Student: The target is a bacterial YwbE family protein: MDGTKRADIEPGKKVKVVQKQDQPSGKLTEGVVKDILTNSKSHHHGIKVRLESGIVGRVKEIEN

The starting binder is an antibody Fv: VH: QVQLVQSGAEMKKPGASVKVSCKASGYTFTDADIHWVRQAPGQGLEWMGWIYTLDGDTNYAQKFQDWVTMTRDTSINTAYMELRLRSDDTAVYYCARTDPYSDGEIFDDWGQGTLVTVSS VL: DIQMTQSPSFLSASVGDRVTITCRASQGISNYLAWYQQKPGKAPKLLIYAASTLQRGVPSRFGGSGSGTEFTLTISSLQPEDFATYYCQQSYDEPLTFGPGTKVEIK

Backbone model:
Amino acid sequence: MDGTKRADIEPGKKVKVVQKQDQPSGKLTEGVVKDILTNSKSHHHGIKVRLESGIVGRVKEIEN
Amino acid sequence: QVQLVQSGAEMKKPGASVKVSCKASGYTFTDADIHWVRQAPGQGLEWMGWIYTLDGDTNYAQKFQDWVTMTRDTSINTAYMELRLRSDDTAVYYCARTDPYSDGEIFDDWGQGTLVTVSS
Amino acid sequence: DIQMTQSPSFLSASVGDRVTITCRASQGISNYLAWYQQKPGKAPKLLIYAASTLQRGVPSRFGGSGSGTEFTLTISSLQPEDFATYYCQQSYDEPLTFGPGTKVEIK
């Protein structure tokens, strides 16, 4: 799943995010969702989250 | 300073296509989306879709899905909107930029608009 | 799709008046609401985003409020340069949609 729909994201999910500085490279950072920062129904660059580590990024992959 | 400079006005007949260009400067072109929004004479604004200039991915409003093609050329920082024209497509066509990390898809910079007139 | 409406469709007011324009969404959009000003022959200009946050360079006489389904744009003391049409736009979900506009004329 590509992380563009808020309904697919919840705290505790394992995800891969792209940080703002990593957008050109596409480098992904893995973590567990702590907070959902995007409150819209969708965002095509991915829902913005804060990970348990404190890292903020847009979800690109949702791991099960 | 962010600038979006569009190509000039076009006069076309129904069934022809138009390709409007939008040349960007003042920011890293691949860091943002370009949206296309049109406005028929005396009417409101209508969203047509976006292109992510980094990878060329697109999404079109359903109304335009079989009629519009959005492209870009990253070597000259230019986005394009090509539309197969129908008689009711007379409008000013705008390109507009969004920042992928902003909250919401908001249009903080706009091109000057390109009038496309469709007449039989 | 999320339908946006605006009221009034037009208004006429004097310099110095307080002007209020209302925008309504067909479903809740949280604060994902922007306001644009458009003068004749010009591209729209962003005034307010996130319902209430003023875009840089926008005069402080402009203000926005609301959340959910009902939003307002207020001009606290109308100036001659505020003659324009004002549009709201939601960014809660695609397709992105605009209100039909409110034309403000100076008496």

Where do they meet?

Tutor: Nothing here is measured; every structure and outcome is a prediction. Numbering is sequential along each chain. Binder residues carry HC or LC, for heavy or light chain, and unlabelled residues are the target's.

The target loop from Asn39 to His45 meets both chains. HC Asp33, HC Trp50 and HC Tyr52 surround His44 and His45, while LC Tyr32, LC Tyr92 and LC Asp93 cover Asn39 to Ser42. Next door, CDR-H3 sets HC Tyr101 among Gln19, Lys20, Gln23, Lys48 and Arg58, and HC Asp103 pairs with Lys48.

Student: What does HC P100W/LC D93W do?

Tutor: This mutant ranks far worse than the starting design, our parent. In the parent, HC Pro100 in CDR-H3 rests on His45, and LC Asp93 in CDR-L3 forms a salt bridge with Lys41 and a hydrogen bond with Ser42. The mutant has no reliable docking arrangement, so neither tryptophan can be singled out.

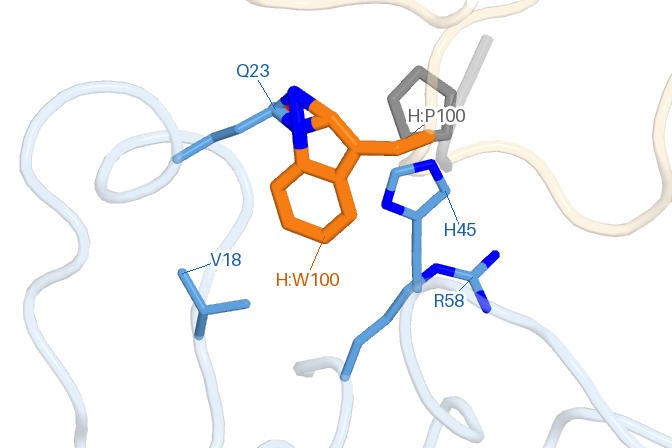
HC P100W beside Gln23, His45 and Arg58, with the old side chain gray, the new one orange and target residues blue. Each close-up shows one of several predicted models, with close polar atoms joined by dashes; the discussion ignores those that don't recur across predictions.

Student: And HC Y101F/LC Y32N?

Tutor: It ranks better and becomes the parent. HC Phe101 gives up tyrosine's hydrogen bonds to the backbone of Val18, Lys20 and Arg58, but keeps the packing and adds Gly57. In CDR-L1, LC Asn32 still touches Asn39 and Ser40, keeping only the backbone hydrogen bond to Asn39. LC Asn31 gains a bond to Asn39, while LC Asp93 loses its bond to Ser42. Either swap could be responsible.

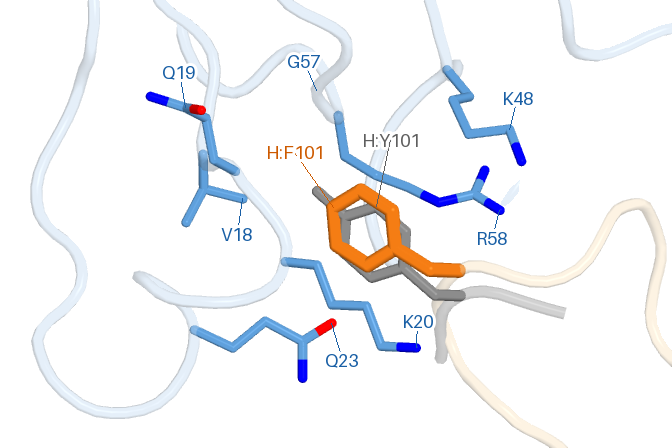
HC Y101F among Val18, Gln19, Lys20, Gly57 and Arg58.

Student: What about HC D33Q, in CDR-H1?

Tutor: That is predicted to be severely damaging. Aspartate hydrogen-bonds to both His44 and His45, whereas glutamine holds only His45. LC Glu94 picks up His44, but HC Phe101 slips off Lys48. A short, charged side chain probably bridges the histidines better than a longer, neutral one.

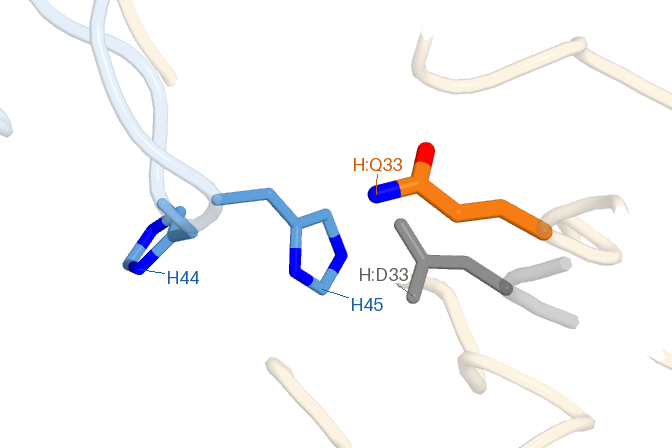
HC D33Q with His44 and His45.

Student: How does HC D33W/HC Y52W fare?

Tutor: By the model, it is far less likely to bind. The swaps remove the aspartate's hydrogen bonds and enlarge the CDR-H2 ring lying on His45. Crowding is plausible, but no dependable complex emerges to show it.

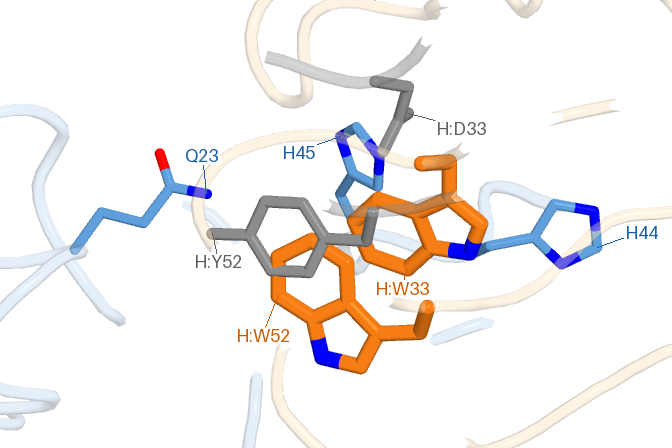
HC D33W/HC Y52W near Gln23, His44 and His45.

Student: And HC F101Q/LC D93T?

Tutor: The pair is expected to reduce affinity. HC Gln101 only grazes Lys20, where the ring was broadly packed, and neighbouring HC Pro100 loses His45 and its backbone bond to Arg58. LC Thr93 still touches Lys41 but cannot form a salt bridge. Both losses could matter.

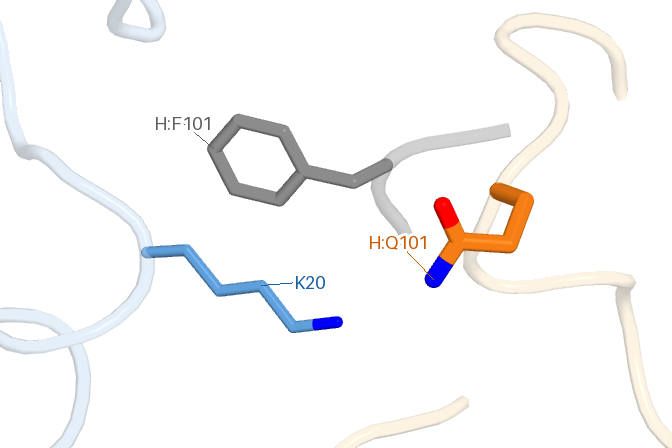
HC F101Q beside Lys20, with the old binder superimposed on the new pose.

Student: What happens with HC W50L/LC S30N?

Tutor: It ranks far worse, with no trustworthy placement on the target. In the parent, HC Trp50 in CDR-H2 lies against His44, while LC Ser30 in CDR-L1 just brushes Asn39. Losing the broad indole ring seems the likelier cause, though neither swap is isolated.

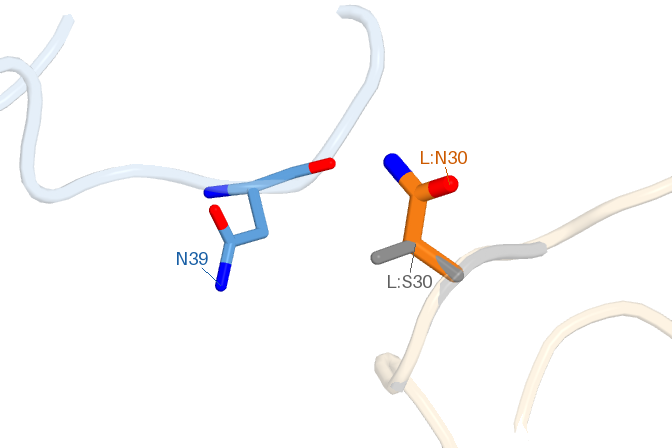
LC S30N near Asn39, with the mutant superimposed on the parent's pose.

Student: What of HC D33Y/HC D99E?

Tutor: Binding is predicted to be much weaker. Tyrosine replaces the aspartate bridging the histidines, and glutamate lengthens the CDR-H3 acid that pairs with Lys20. The binding geometry is too uncertain to tell what either new residue does.

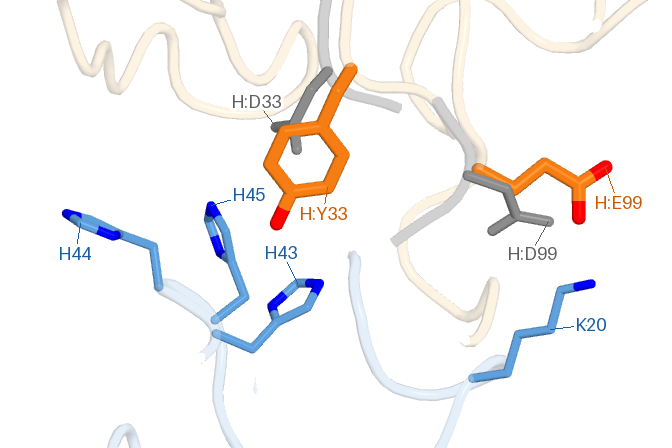
HC D33Y/HC D99E with Lys20, His43, His44 and His45.

Student: And HC P100I?

Tutor: This swap is predicted to be advantageous, and the mutant becomes the parent. Like proline, isoleucine touches Gln23 and His45 and bonds to Arg58 through its backbone. Unchanged contacts cannot explain the gain; a snugger fit or a freer backbone might.

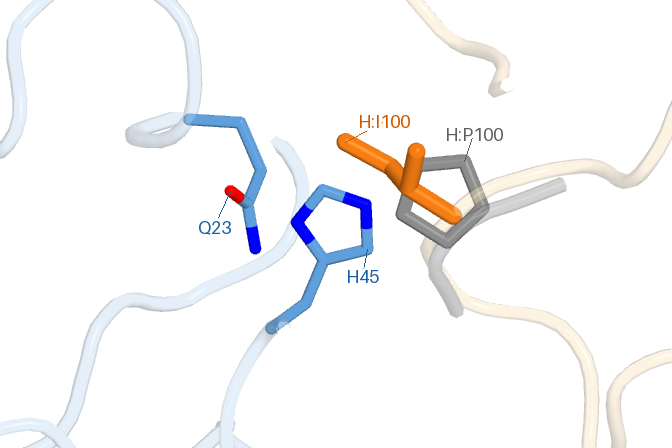
HC P100I beside Gln23 and His45.

Student: What does HC F101H do?

Tutor: It ranks worse. Histidine keeps Lys20 and the backbone bond to Lys48 and touches Gln23, but no longer packs against Gln19, Lys48, Gly57 or Arg58. Lysine and arginine have long hydrocarbon stems, which probably suit a nonpolar ring better.

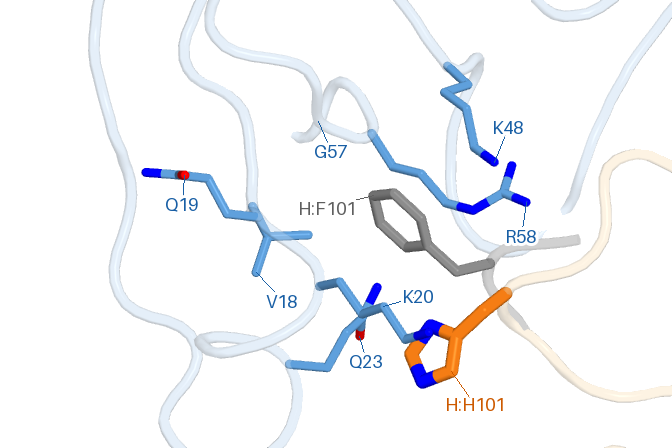
HC F101H among Gln19, Lys20, Gln23, Lys48, Gly57 and Arg58.

Student: And going back to tyrosine, HC F101Y?

Tutor: The mutant is predicted to bind more weakly. Its hydroxyl bonds to the backbone of Lys20, but the ring packs only on Lys20 and Gln23, losing the same partners as histidine. This suggests that phenylalanine contributes to the earlier HC Y101F/LC Y32N gain.

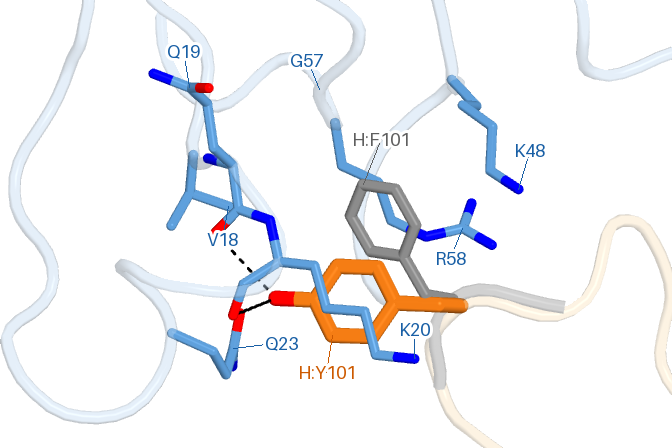
HC F101Y with Gln19, Lys20, Gln23, Lys48 and Arg58.

Student: How about HC L54I, in CDR-H2?

Tutor: By the model, that makes binding less likely. Leucine skims Gln23, and isoleucine skims both Gln23 and Pro24. Such faint contacts leave the result unexplained.

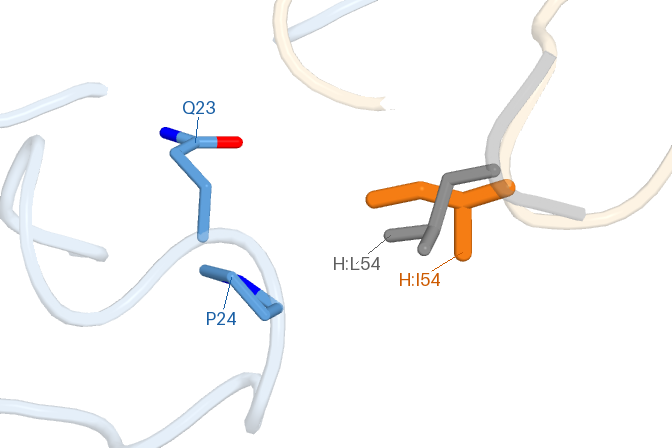
HC L54I near Gln23 and Pro24.

Student: And HC I100Y?

Tutor: It is expected to enhance affinity, so it is carried forward. Tyrosine keeps isoleucine's contacts, adds packing on Arg58 and hydrogen-bonds to Lys60. Elsewhere, the backbone of HC Thr30 bonds to Gln23, and HC Leu54 settles on Pro24. The longer ring seems to span this surface, with a partner waiting for its polar tip.

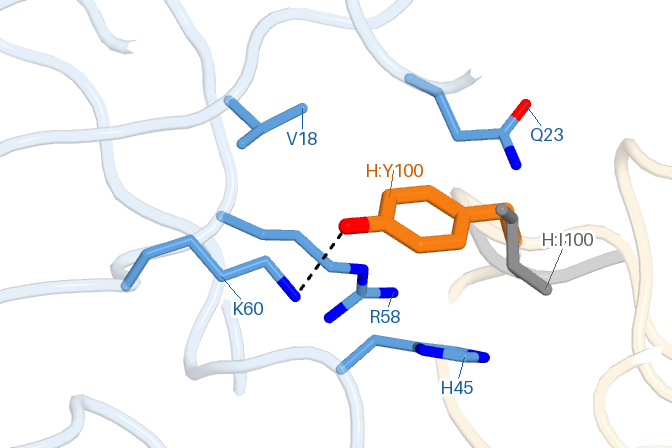
HC I100Y with Gln23, His45, Arg58 and Lys60.

Student: What does HC Y52W do alone?

Tutor: It ranks worse than the new parent. Tryptophan still covers His45, but only packs on Gln23, where tyrosine makes a hydrogen bond. HC Phe101 gains Val56, yet HC Leu54 leaves Pro24 and HC Tyr100 loses Lys60. The larger ring may nudge its neighbours out of position.

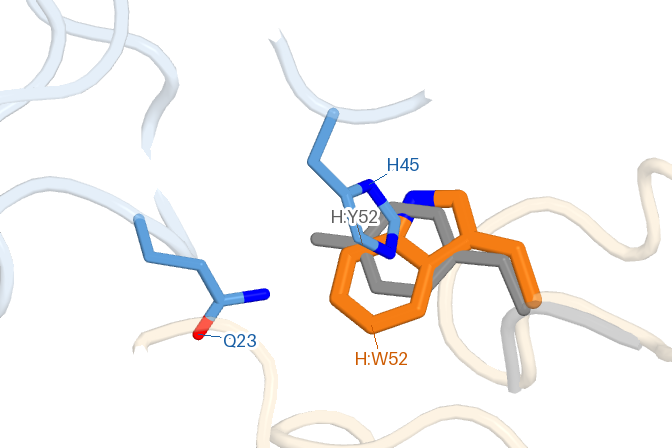
HC Y52W beside Gln23 and His45.

Student: And HC Y100K?

Tutor: The prediction is for much weaker binding. Lysine keeps Gln23, His45 and the backbone bond to Arg58, and even hydrogen-bonds to Gln23. However, the Arg58 packing and Lys60 bond disappear, as do the bonds from HC Thr30 and HC Tyr52 to Gln23 and the HC Leu54 contact with Pro24. A positive charge is probably unwelcome near Arg58 and Lys60.

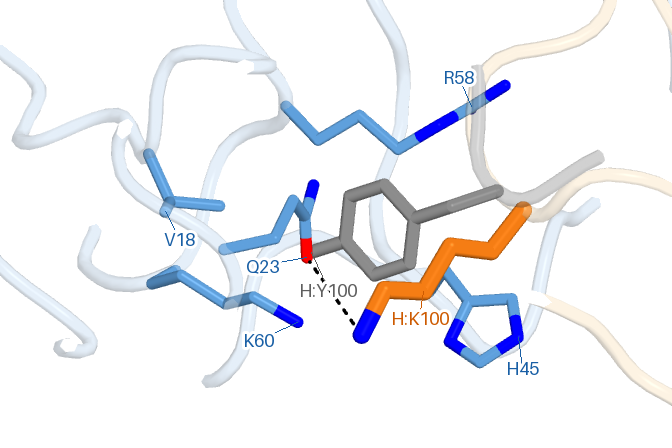
HC Y100K with Gln23, His45, Arg58 and Lys60.

Student: What about HC Y100W/HC F101Y?

Tutor: The pair is predicted to be tolerated, ranking about level with the parent, which stays. HC Trp100 loses the Lys60 bond but spreads onto Val18, Gln19 and Lys20. HC Tyr101 packs on just Lys20 and Lys48, giving up Gln19, Gly57 and Arg58. One ring's gains may offset the other's losses.

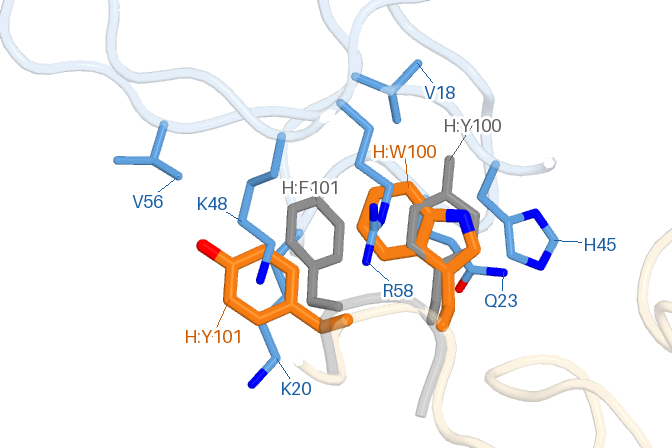
HC Y100W/HC F101Y among Val18, Lys20, Gln23, His45, Lys48 and Arg58.

Student: And HC D33V?

Tutor: A large drop in affinity is expected. Valine still touches His45 but cannot hydrogen-bond to either histidine, and HC Leu54 loses Pro24. Since compact valine and polar glutamine both fare badly, the position seems to need aspartate's particular reach and charge.

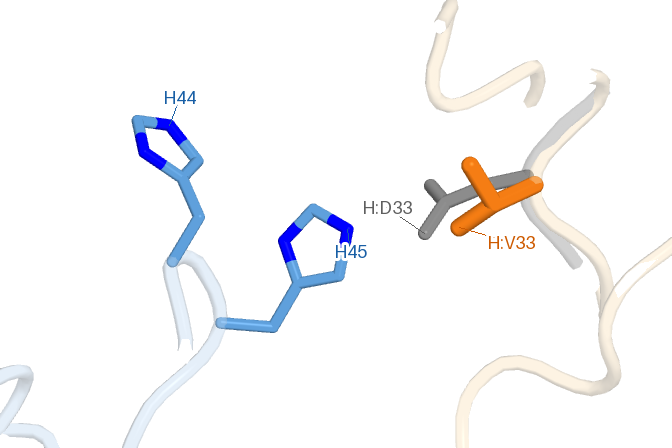
HC D33V with His44 and His45.

Student: How does LC Y92Q, in CDR-L3, compare?

Tutor: It ranks worse. Glutamine keeps the packing and backbone-to-backbone bond with Lys41 and adds another bond to that residue's backbone, but loses Ser40. The ring's broad coverage of this loop appears to be worth more than the extra hydrogen bond.

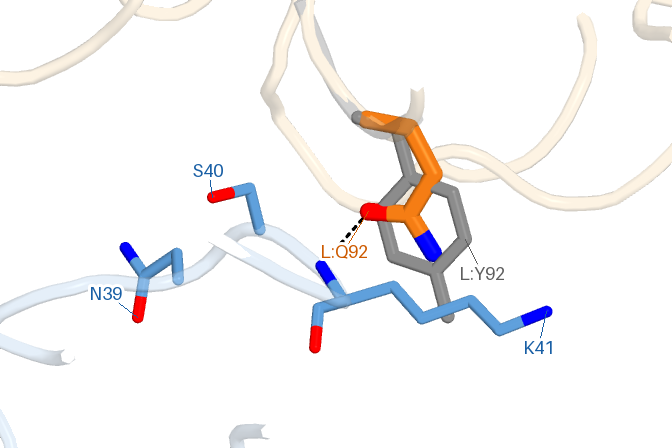
LC Y92Q beside Asn39, Ser40 and Lys41.

Student: And HC F101Y alone, now that HC Tyr100 is its neighbour?

Tutor: Weaker binding is predicted again. This time tyrosine keeps most of the packing and bonds to the backbone of Val18 and Lys20, losing only Gly57. Those bonds may not repay the cost of taking the hydroxyl out of water. The result also suggests that tryptophan compensates in HC Y100W/HC F101Y.

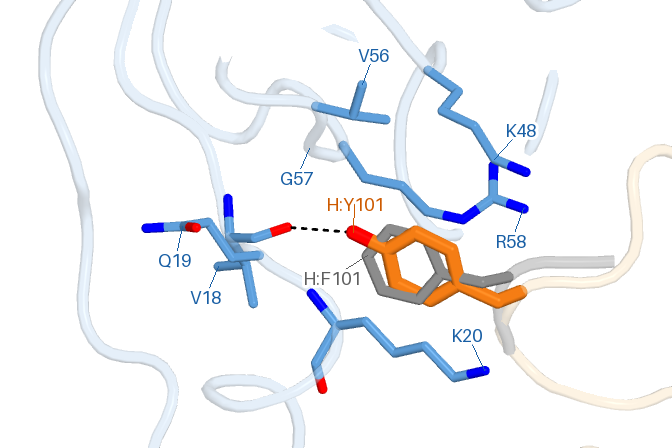
HC F101Y among Val18, Gln19, Lys20, Lys48, Gly57 and Arg58.

Student: Which design comes out best overall?

Tutor: The one carrying HC P100Y/HC Y101F/LC Y32N relative to the start. It ranks far better than the starting design, and its interface is predicted with confidence.

Its sequence is: VH: QVQLVQSGAEMKKPGASVKVSCKASGYTFTDADIHWVRQAPGQGLEWMGWIYTLDGDTNYAQKFQDWVTMTRDTSINTAYMELRLRSDDTAVYYCARTDYFSDGEIFDDWGQGTLVTVSS VL: DIQMTQSPSFLSASVGDRVTITCRASQGISNNLAWYQQKPGKAPKLLIYAASTLQRGVPSRFGGSGSGTEFTLTISSLQPEDFATYYCQQSYDEPLTFGPGTKVEIK

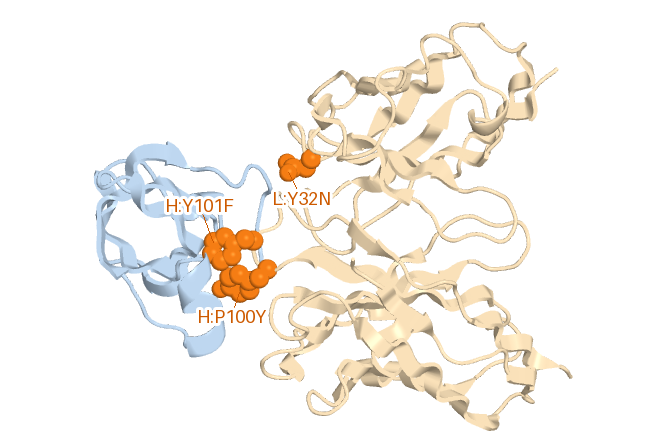
The whole final complex, with the target pale blue, the binder pale orange and side chains that differ from the start as orange spheres.

Student: So what does this target want from a binder?

Tutor: The predictions favor two adjacent rings in CDR-H3. HC Tyr100 covers Gln23, His45 and Arg58 and reaches Lys60, while nonpolar HC Phe101 lies among Gln19, Lys20, Lys48, Gly57 and Arg58. At the target's histidines, they favor HC Asp33 bonding to both, with HC Tyr52 on His45 and probably HC Trp50 on His44. HC Leu54 is preferred to isoleucine beside Pro24.

Along Asn39 to Lys41, they favor a ring at LC Tyr92. The best design also has LC Asn32 against Asn39, and salt bridges from LC Asp93 to Lys41 and HC Asp103 to Lys48, though their individual worth is untested.

They argue against replacing HC Asp33, enlarging HC Tyr52, putting a positive charge at HC position 100, or making HC Phe101 more polar. At HC position 101 and LC position 92, avoid trading ring packing for extra hydrogen bonds.